Mutating a minibinder against a Pseudomonas DUF1090 protein

A leucine near the end of the target's chain offers a binder two things at once: a nonpolar side chain to lean on and a backbone open to hydrogen bonding. The target is a DUF1090 domain-containing protein from Pseudomonas, and the site is largely helical, with valines set among acidic residues and arginines.

Target sequence: MHKPLLVSALLLTSALAYAAGSATQPLSGCAGKRHAISEQLEIAKSYGNSNQQAGLEKELKAVEEHCNDADLRAEREAKVVKAVEEVDEREMDLREALAEGNQNDISKRQHKLQESRTELQRARDELGQ

The starting binder has 68 residues and meets the site with its strands and loops: GLIFEIEVDGYSFRVFKAKNKLVVFLLPDVSGEVVEFFDYDPDDPEKNKKKALKIAEKKVKQIKKAQQ

Predicted starting complex, target first:
């Protein structure tokens, strides 16, 4: 019973710990996307970059009007799937070059595979936002 | 594309085919997470399901341990 009151004591800190929790809690999904665009918009305003500002205002409006978390997650999952497919294809490309024994091809394919793994990591990071 | 879904102790997972890989996603309420991906075996659908289930069970165990 007092453990729920300890959760309510978190509500006592909810004036302070709620504010601190909100200040430290990362935004995710559509809220995170909206926040990121708003930050970029403030930077564009501070430099007087009116073309960038106009583009960011349009993007922010589109997010505010059309973003929904389930669709955003599905889009990001699809990007991860495509990135995994690219890694798989680059792994097959490297395997072919190894079988042929051409040193220049092997080096190129190793580099391409590494690039695809980097892009997969970016897609994974974006999914978690 | 999505091949199947798994639920373990209230946690939902989706398994997608990505050419020769299967990708396991954990579905939280807002953002998602790639749990793991592994080689798809086209000749043994039960092996693919079993492996995805083991991955999901391991992930749920990790989540519960982190909550202690």

All structures here are predicted, and each verdict on binding is computed from them rather than measured. Each candidate is made from the working design, the best so far, and compared with it.

1. Q: What does Phe25Tyr, in the binder's third strand, do? A: The modelled interaction gets much weaker. Phe25 lies against the target's Glu77, Val80, Val81 and Leu127, whereas the tyrosine variant has no reliable placement. The added hydroxyl probably fits badly in this largely nonpolar patch.

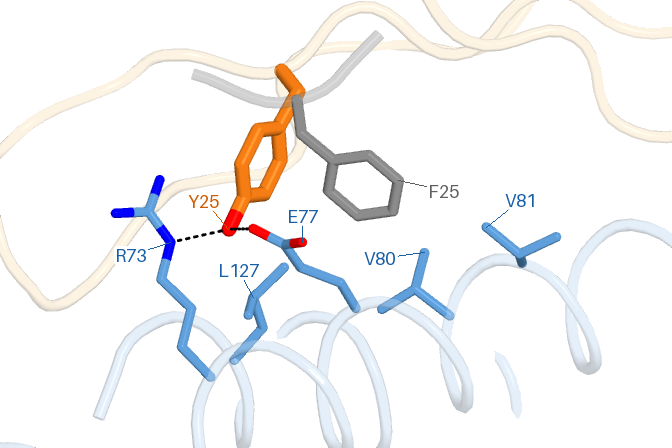
Phe25Tyr, with the old side chain gray, the new one orange, and target residues Arg73, Glu77, Val80, Val81 and Leu127 blue. Dashes in these pictures mark polar contacts in a single prediction; a bond that most other predictions lack is treated as absent in the text.

2. Q: How does Val23Trp, on the same strand, fare? A: Predicted affinity is far lower. Val23 rests on the target's Val84, and with tryptophan no convincing complex forms. A spot where two valines meet may lack room for a double ring.

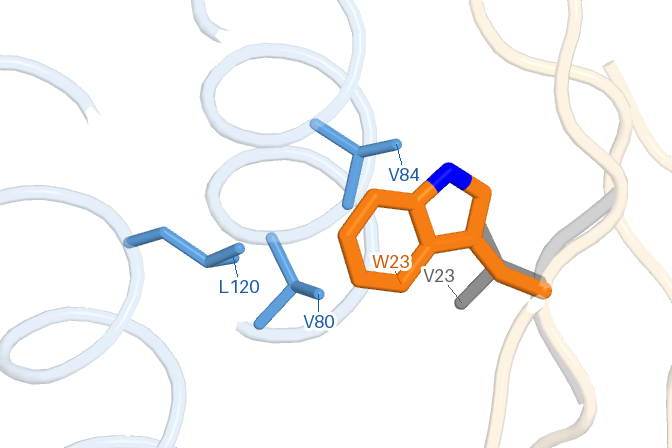
Val23Trp laid onto the working design's pose, near target Val80, Val84 and Leu120.

3. Q: What follows from the loop mutation Asn20Leu? A: This candidate is a poorer predicted binder. Asn20 hydrogen-bonds to the target's Asp88 through both side chain and backbone. Leucine touches target Asp88 and Met92 but makes neither bond, and the binder's Lys21 loses its salt bridge to target Glu91. Nonpolar contact seems a poor exchange for these polar links.

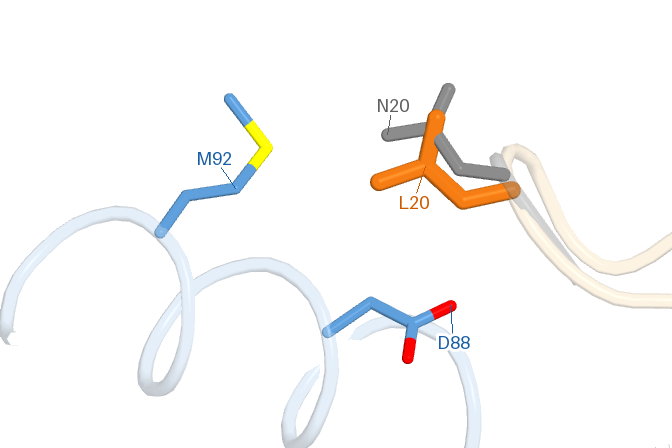
Asn20Leu beside target Asp88 and Met92.

4. Q: What happens with Gly32Tyr, in the fourth strand? A: Predicted affinity falls sharply. Gly32 makes a backbone-to-backbone hydrogen bond with the target's Leu127, but the variant cannot be placed with confidence. A large side chain plausibly keeps the two backbones apart.

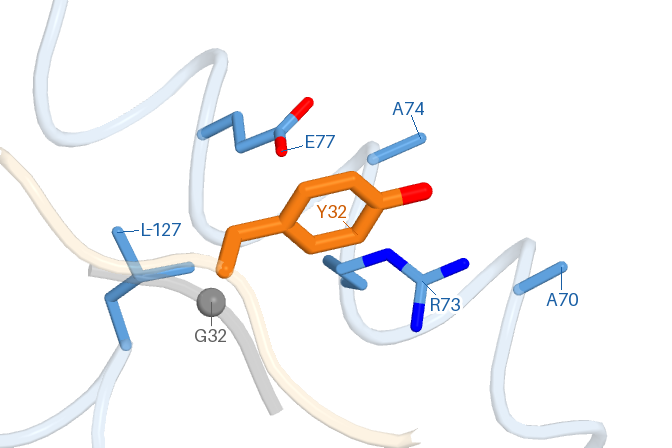
Gly32Tyr laid onto the working design's pose, near target Ala70, Arg73, Ala74, Glu77 and Leu127.

5. Q: How does Ala18Ser, in the second strand, compare? A: The modelled interaction gets weaker. Ala18 nestles among the target's Val81, Val84 and Glu85. Serine hydrogen-bonds to the backbone of Val81 and Glu85 but leaves Val84. The binder's Asn20 also loses part of its hold on target Asp88, and its Lys21 parts from target Glu91, so the hydroxyl may disturb more than it adds.

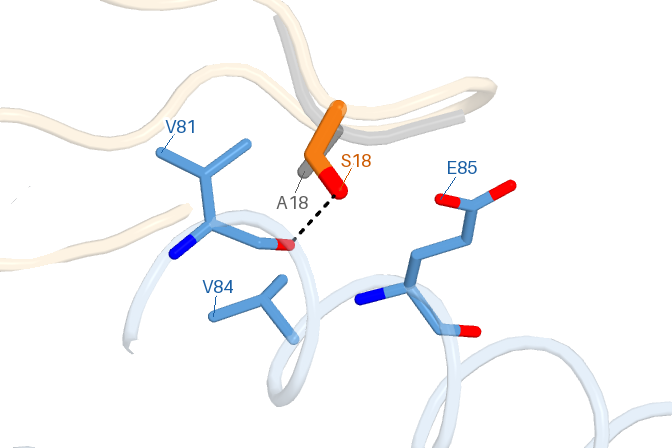
Ala18Ser with target Val81, Val84 and Glu85.

6. Q: What is the effect of Val23Arg? A: It makes a far poorer predicted binder. The contact with target Val84 gives way to an uncertain placement of the whole binder. Arginine and tryptophan differ in chemistry but both are much larger than valine, which points to limited space.

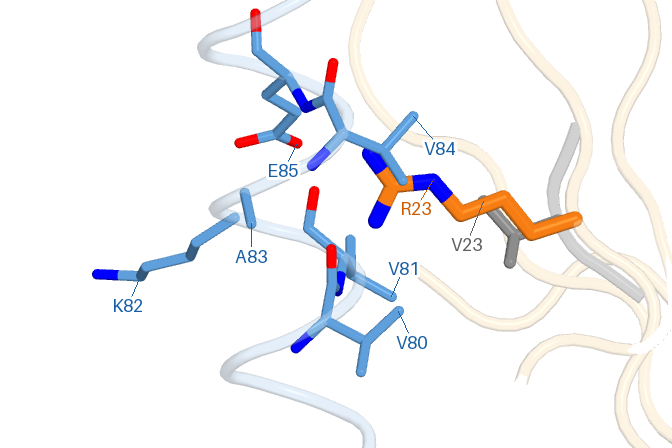
Val23Arg laid onto the working design's pose, along target residues Val80 to Glu85.

7. Q: Where does Val34Asn, in the fourth strand, leave the design? A: Predicted affinity is about the same, and the mutation is not kept. Val34 touches the target's Val80 and Arg124, while asparagine has no lasting partner, and the binder's Gly32 loses its bond to target Leu127. New backbone hydrogen bonds, from binder Leu26 to target Arg73 and binder Val35 to target Arg124, may compensate.

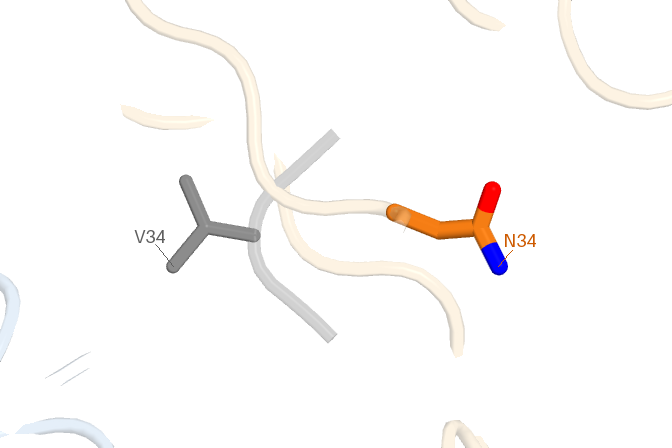
Val34Asn, with the old binder laid onto the new pose.

8. Q: What do Phe25Ile and Gly32Ala do together? A: The modelled interaction is essentially unchanged, so the working design stands. Ile25 keeps the target's Glu77 and Leu127 but gives up Val80 and Val81. Ala32 retains the backbone bond to target Leu127, adds one to Gly128, and touches Arg73 and Leu127. This pair alone cannot distinguish neutral mutations from opposing ones.

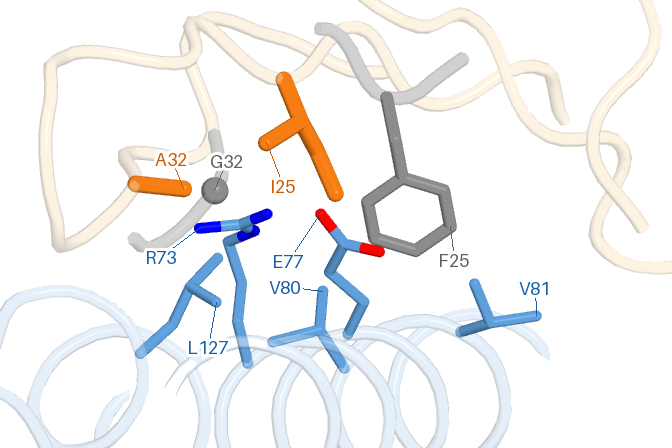
Phe25Ile and Gly32Ala with target Arg73, Glu77, Val80, Val81 and Leu127.

9. Q: How does Val34Ile turn out? A: Predicted affinity is lower. Isoleucine still touches the target's Arg124 but loses the backbone bond to it and the contact with Val80, while binder Gly32 loses its bond to target Leu127. Asparagine has similar losses at no net cost, perhaps because that variant gains backbone bonds that this one lacks.

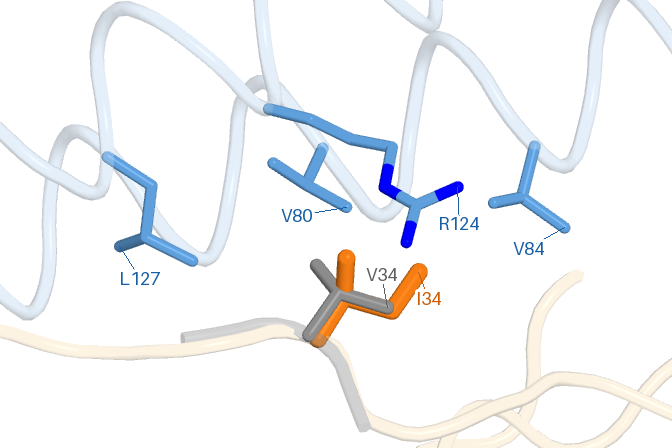
Val34Ile with target Val80, Val84, Arg124 and Leu127.

10. Q: What does Phe25Ile do alone? A: The modelled interaction gets stronger, and this becomes the working design. Ile25 again holds the target's Glu77 and Leu127 while releasing Val80 and Val81. Binder Phe16 now reaches target Glu77, and binder Gly32 adds a backbone bond to target Gly128. The smaller side chain may let the strands settle closer. By comparison, Gly32Ala appears to cancel this gain in candidate 8.

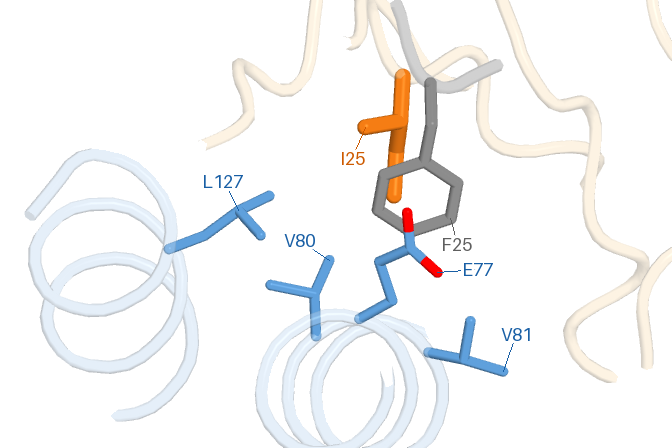
Phe25Ile with target Glu77, Val80, Val81 and Leu127.

11. Q: With Ile25 in place, what comes of Gly32Leu? A: The candidate is a much poorer predicted binder. Glycine bonds to the backbone of target Leu127 and Gly128, while leucine leaves no dependable binding arrangement. As with tyrosine, crowding is the likely cause.

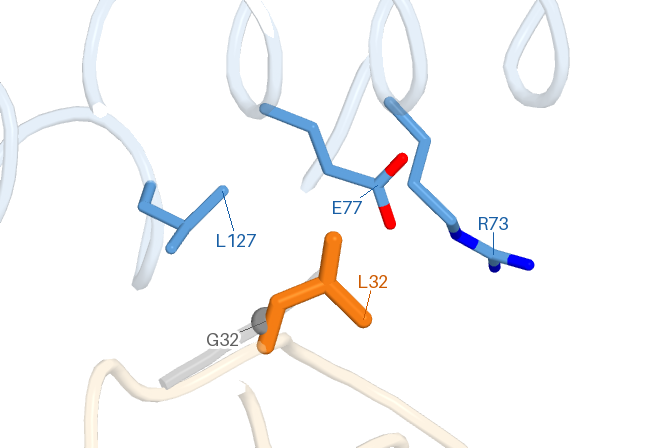
Gly32Leu near target Arg73, Glu77 and Leu127.

12. Q: What about Arg14Lys, in the second strand? A: Predicted affinity is far lower. Lysine preserves arginine's salt bridge with the target's Glu77, yet binder Asp29 loses its backbone bond to target Arg73, and binder Val30 leaves target Ser28 and Asp69. Charge alone seems insufficient, though the local contacts do not explain these losses in the loop.

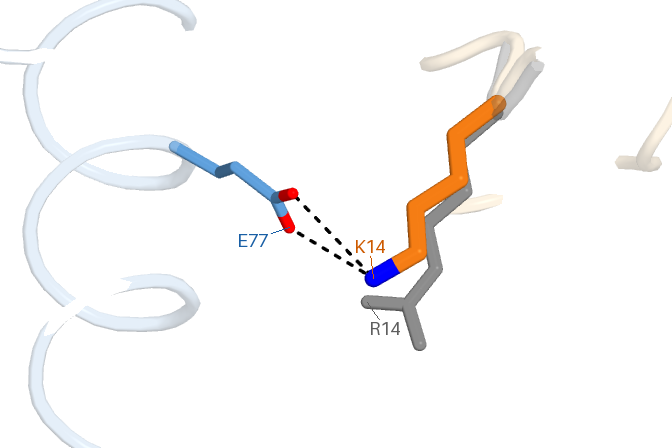
Arg14Lys beside target Glu77.

13. Q: How do Arg14Ile and the loop mutation Lys19Tyr fare as a pair? A: The modelled interaction gets far weaker. Arg14 and Lys19 form salt bridges with the target's Glu77 and Glu89 respectively, and the variant has no trustworthy pose. Removing positive charges opposite an acidic surface is a likely cause, but the blame cannot be divided.

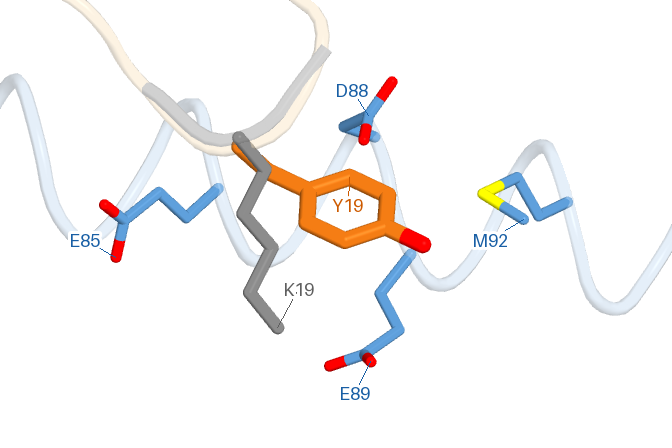
Lys19Tyr laid onto the working design's pose, near target Glu85, Asp88, Glu89 and Met92.

14. Q: What results from Arg14Phe with Glu33Gln, in the fourth strand? A: Predicted affinity drops steeply. Phenylalanine cannot replace the salt bridge to target Glu77, and no clear complex emerges. Glu33 only grazes target Leu127, which makes position 14 the likelier cause, although neither mutation is tested alone.

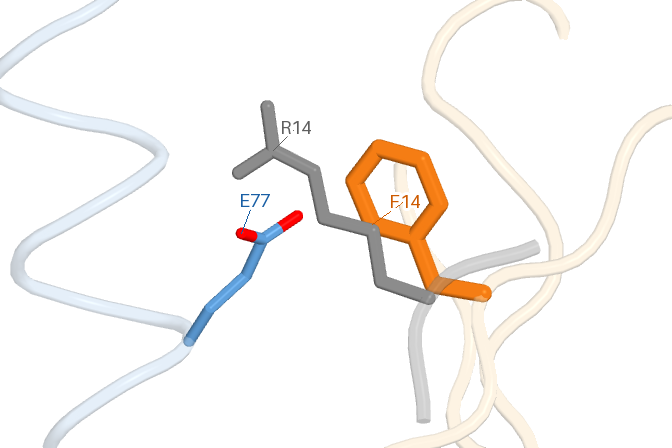
Arg14Phe beside target Glu77.

15. Q: What happens when Phe16Ile, in the second strand, accompanies Gly32Phe? A: A far poorer predicted binder results. Phe16 covers the target's Glu77 and Val81, and Gly32 bonds to target Leu127 and Gly128, but the variant's position is uncertain. Bulk at position 32 could account for this, leaving the effect of Phe16Ile unknown.

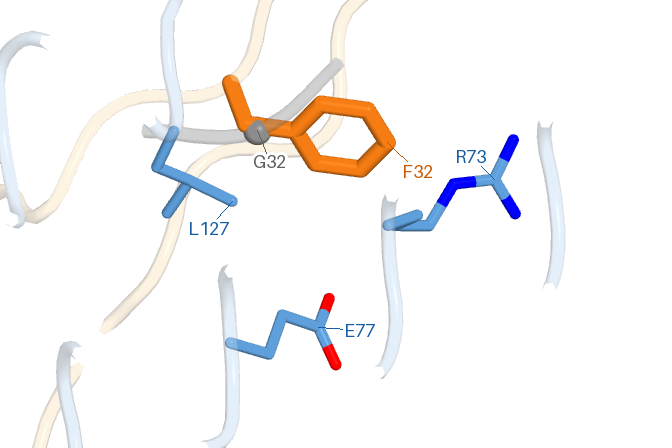
Gly32Phe near target Arg73, Glu77 and Leu127.

16. Q: What does the charge reversal Glu33Lys do? A: The modelled interaction gets weaker. Both side chains merely brush the target's Leu127, so the contacts do not explain the result. Longer-range repulsion from the target's arginines is one possibility.

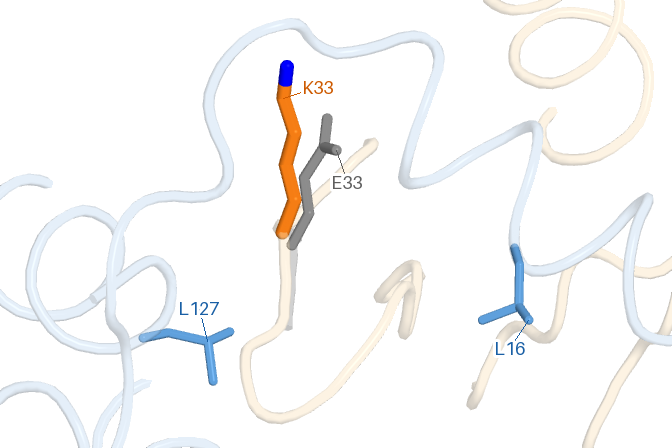
Glu33Lys with target Leu16 and Leu127.

17. Q: How do Ile3Leu and Phe37Ile, in the first and fourth strands, perform? A: Predicted affinity is higher, and both enter the working design. Position 3 has no stable target contact before or after. Ile37 keeps the target's Val84 but releases Leu120. Binder Asp39 no longer sits near the like charge of target Asp88, though binder Lys21 loses its salt bridge to that residue. Reduced repulsion may help, but neither mutation can be credited separately.

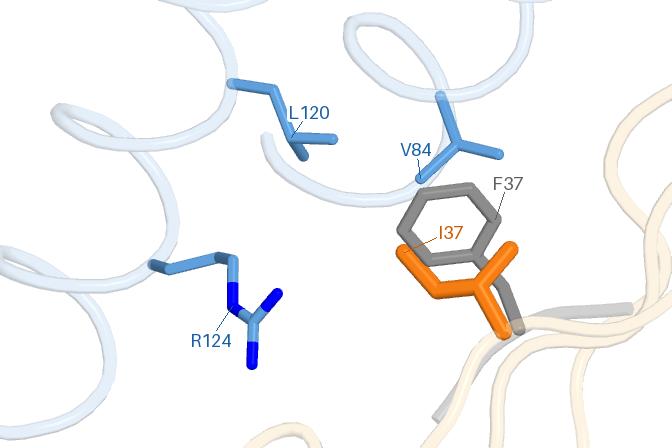
Phe37Ile with target Val84, Leu120 and Arg124.

18. Q: What is the effect of Pro28Gln, in the loop after the third strand? A: This candidate is a better predicted binder, and the mutation is kept. Proline hardly reaches the target's Arg73, whereas Gln28 hydrogen-bonds to it through the backbone. Binder Ser31 gains a backbone bond to that arginine as binder Asp29 loses one, and binder Val30 reaches target Gly29. Removing proline's ring probably frees the loop to adjust.

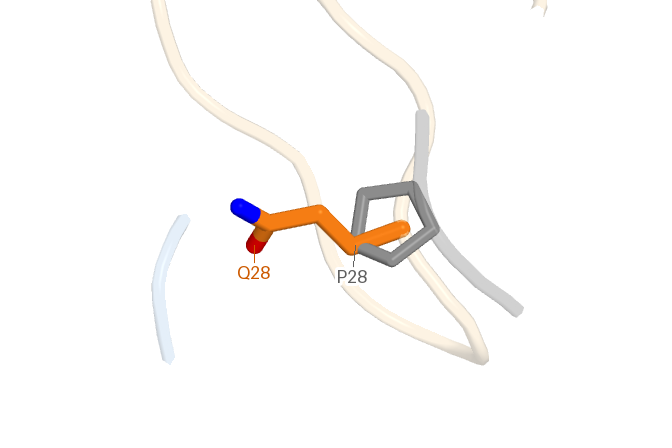
Pro28Gln in close-up.

The best design overall is candidate 18, which carries Ile3Leu, Phe25Ile, Pro28Gln and Phe37Ile. Its predicted affinity is far higher than that of the start, and its interface is modelled with confidence.

Final sequence: GLLFEIEVDGYSFRVFKAKNKLVVILLQDVSGEVVEIFDYDPDDPEKNKKKALKIAEKKVKQIKKAQQ

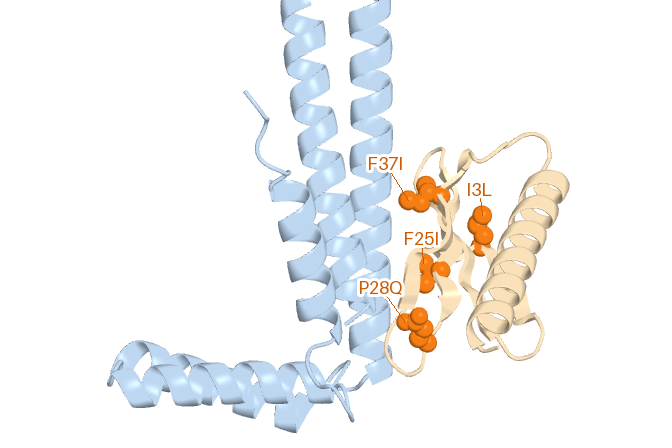
The whole final complex, with the target pale blue, the binder pale orange, and side chains that differ from the start as orange spheres.

Against this target, the predictions favor compact nonpolar side chains over the helical surface: binder Ala18, Val23 and Ile37 on target Val84, and binder Ile25 on target Glu77 and Leu127. Binder Phe16 covers target Val81, and binder Val34 meets target Val80 and Arg124, although asparagine does about as well there.

Along the acidic stretch, the favored design pairs binder Arg14 with target Glu77, binder Lys19 with target Glu89, and binder Asn20 with target Asp88. Binder Lys21 bridges to both target Asp88 and Glu91 in the final model. The predictions also favor backbone hydrogen bonds, from a glycine at binder position 32 to target Leu127 and Gly128, and from a loop with glutamine at position 28 to target Arg73.

In the binder, they weigh most heavily against bulk at positions 23 and 32, tyrosine at 25, and replacing Arg14, even with lysine. Serine at 18, leucine at 20, lysine at 33 and isoleucine at 34 carry smaller but clear predicted costs.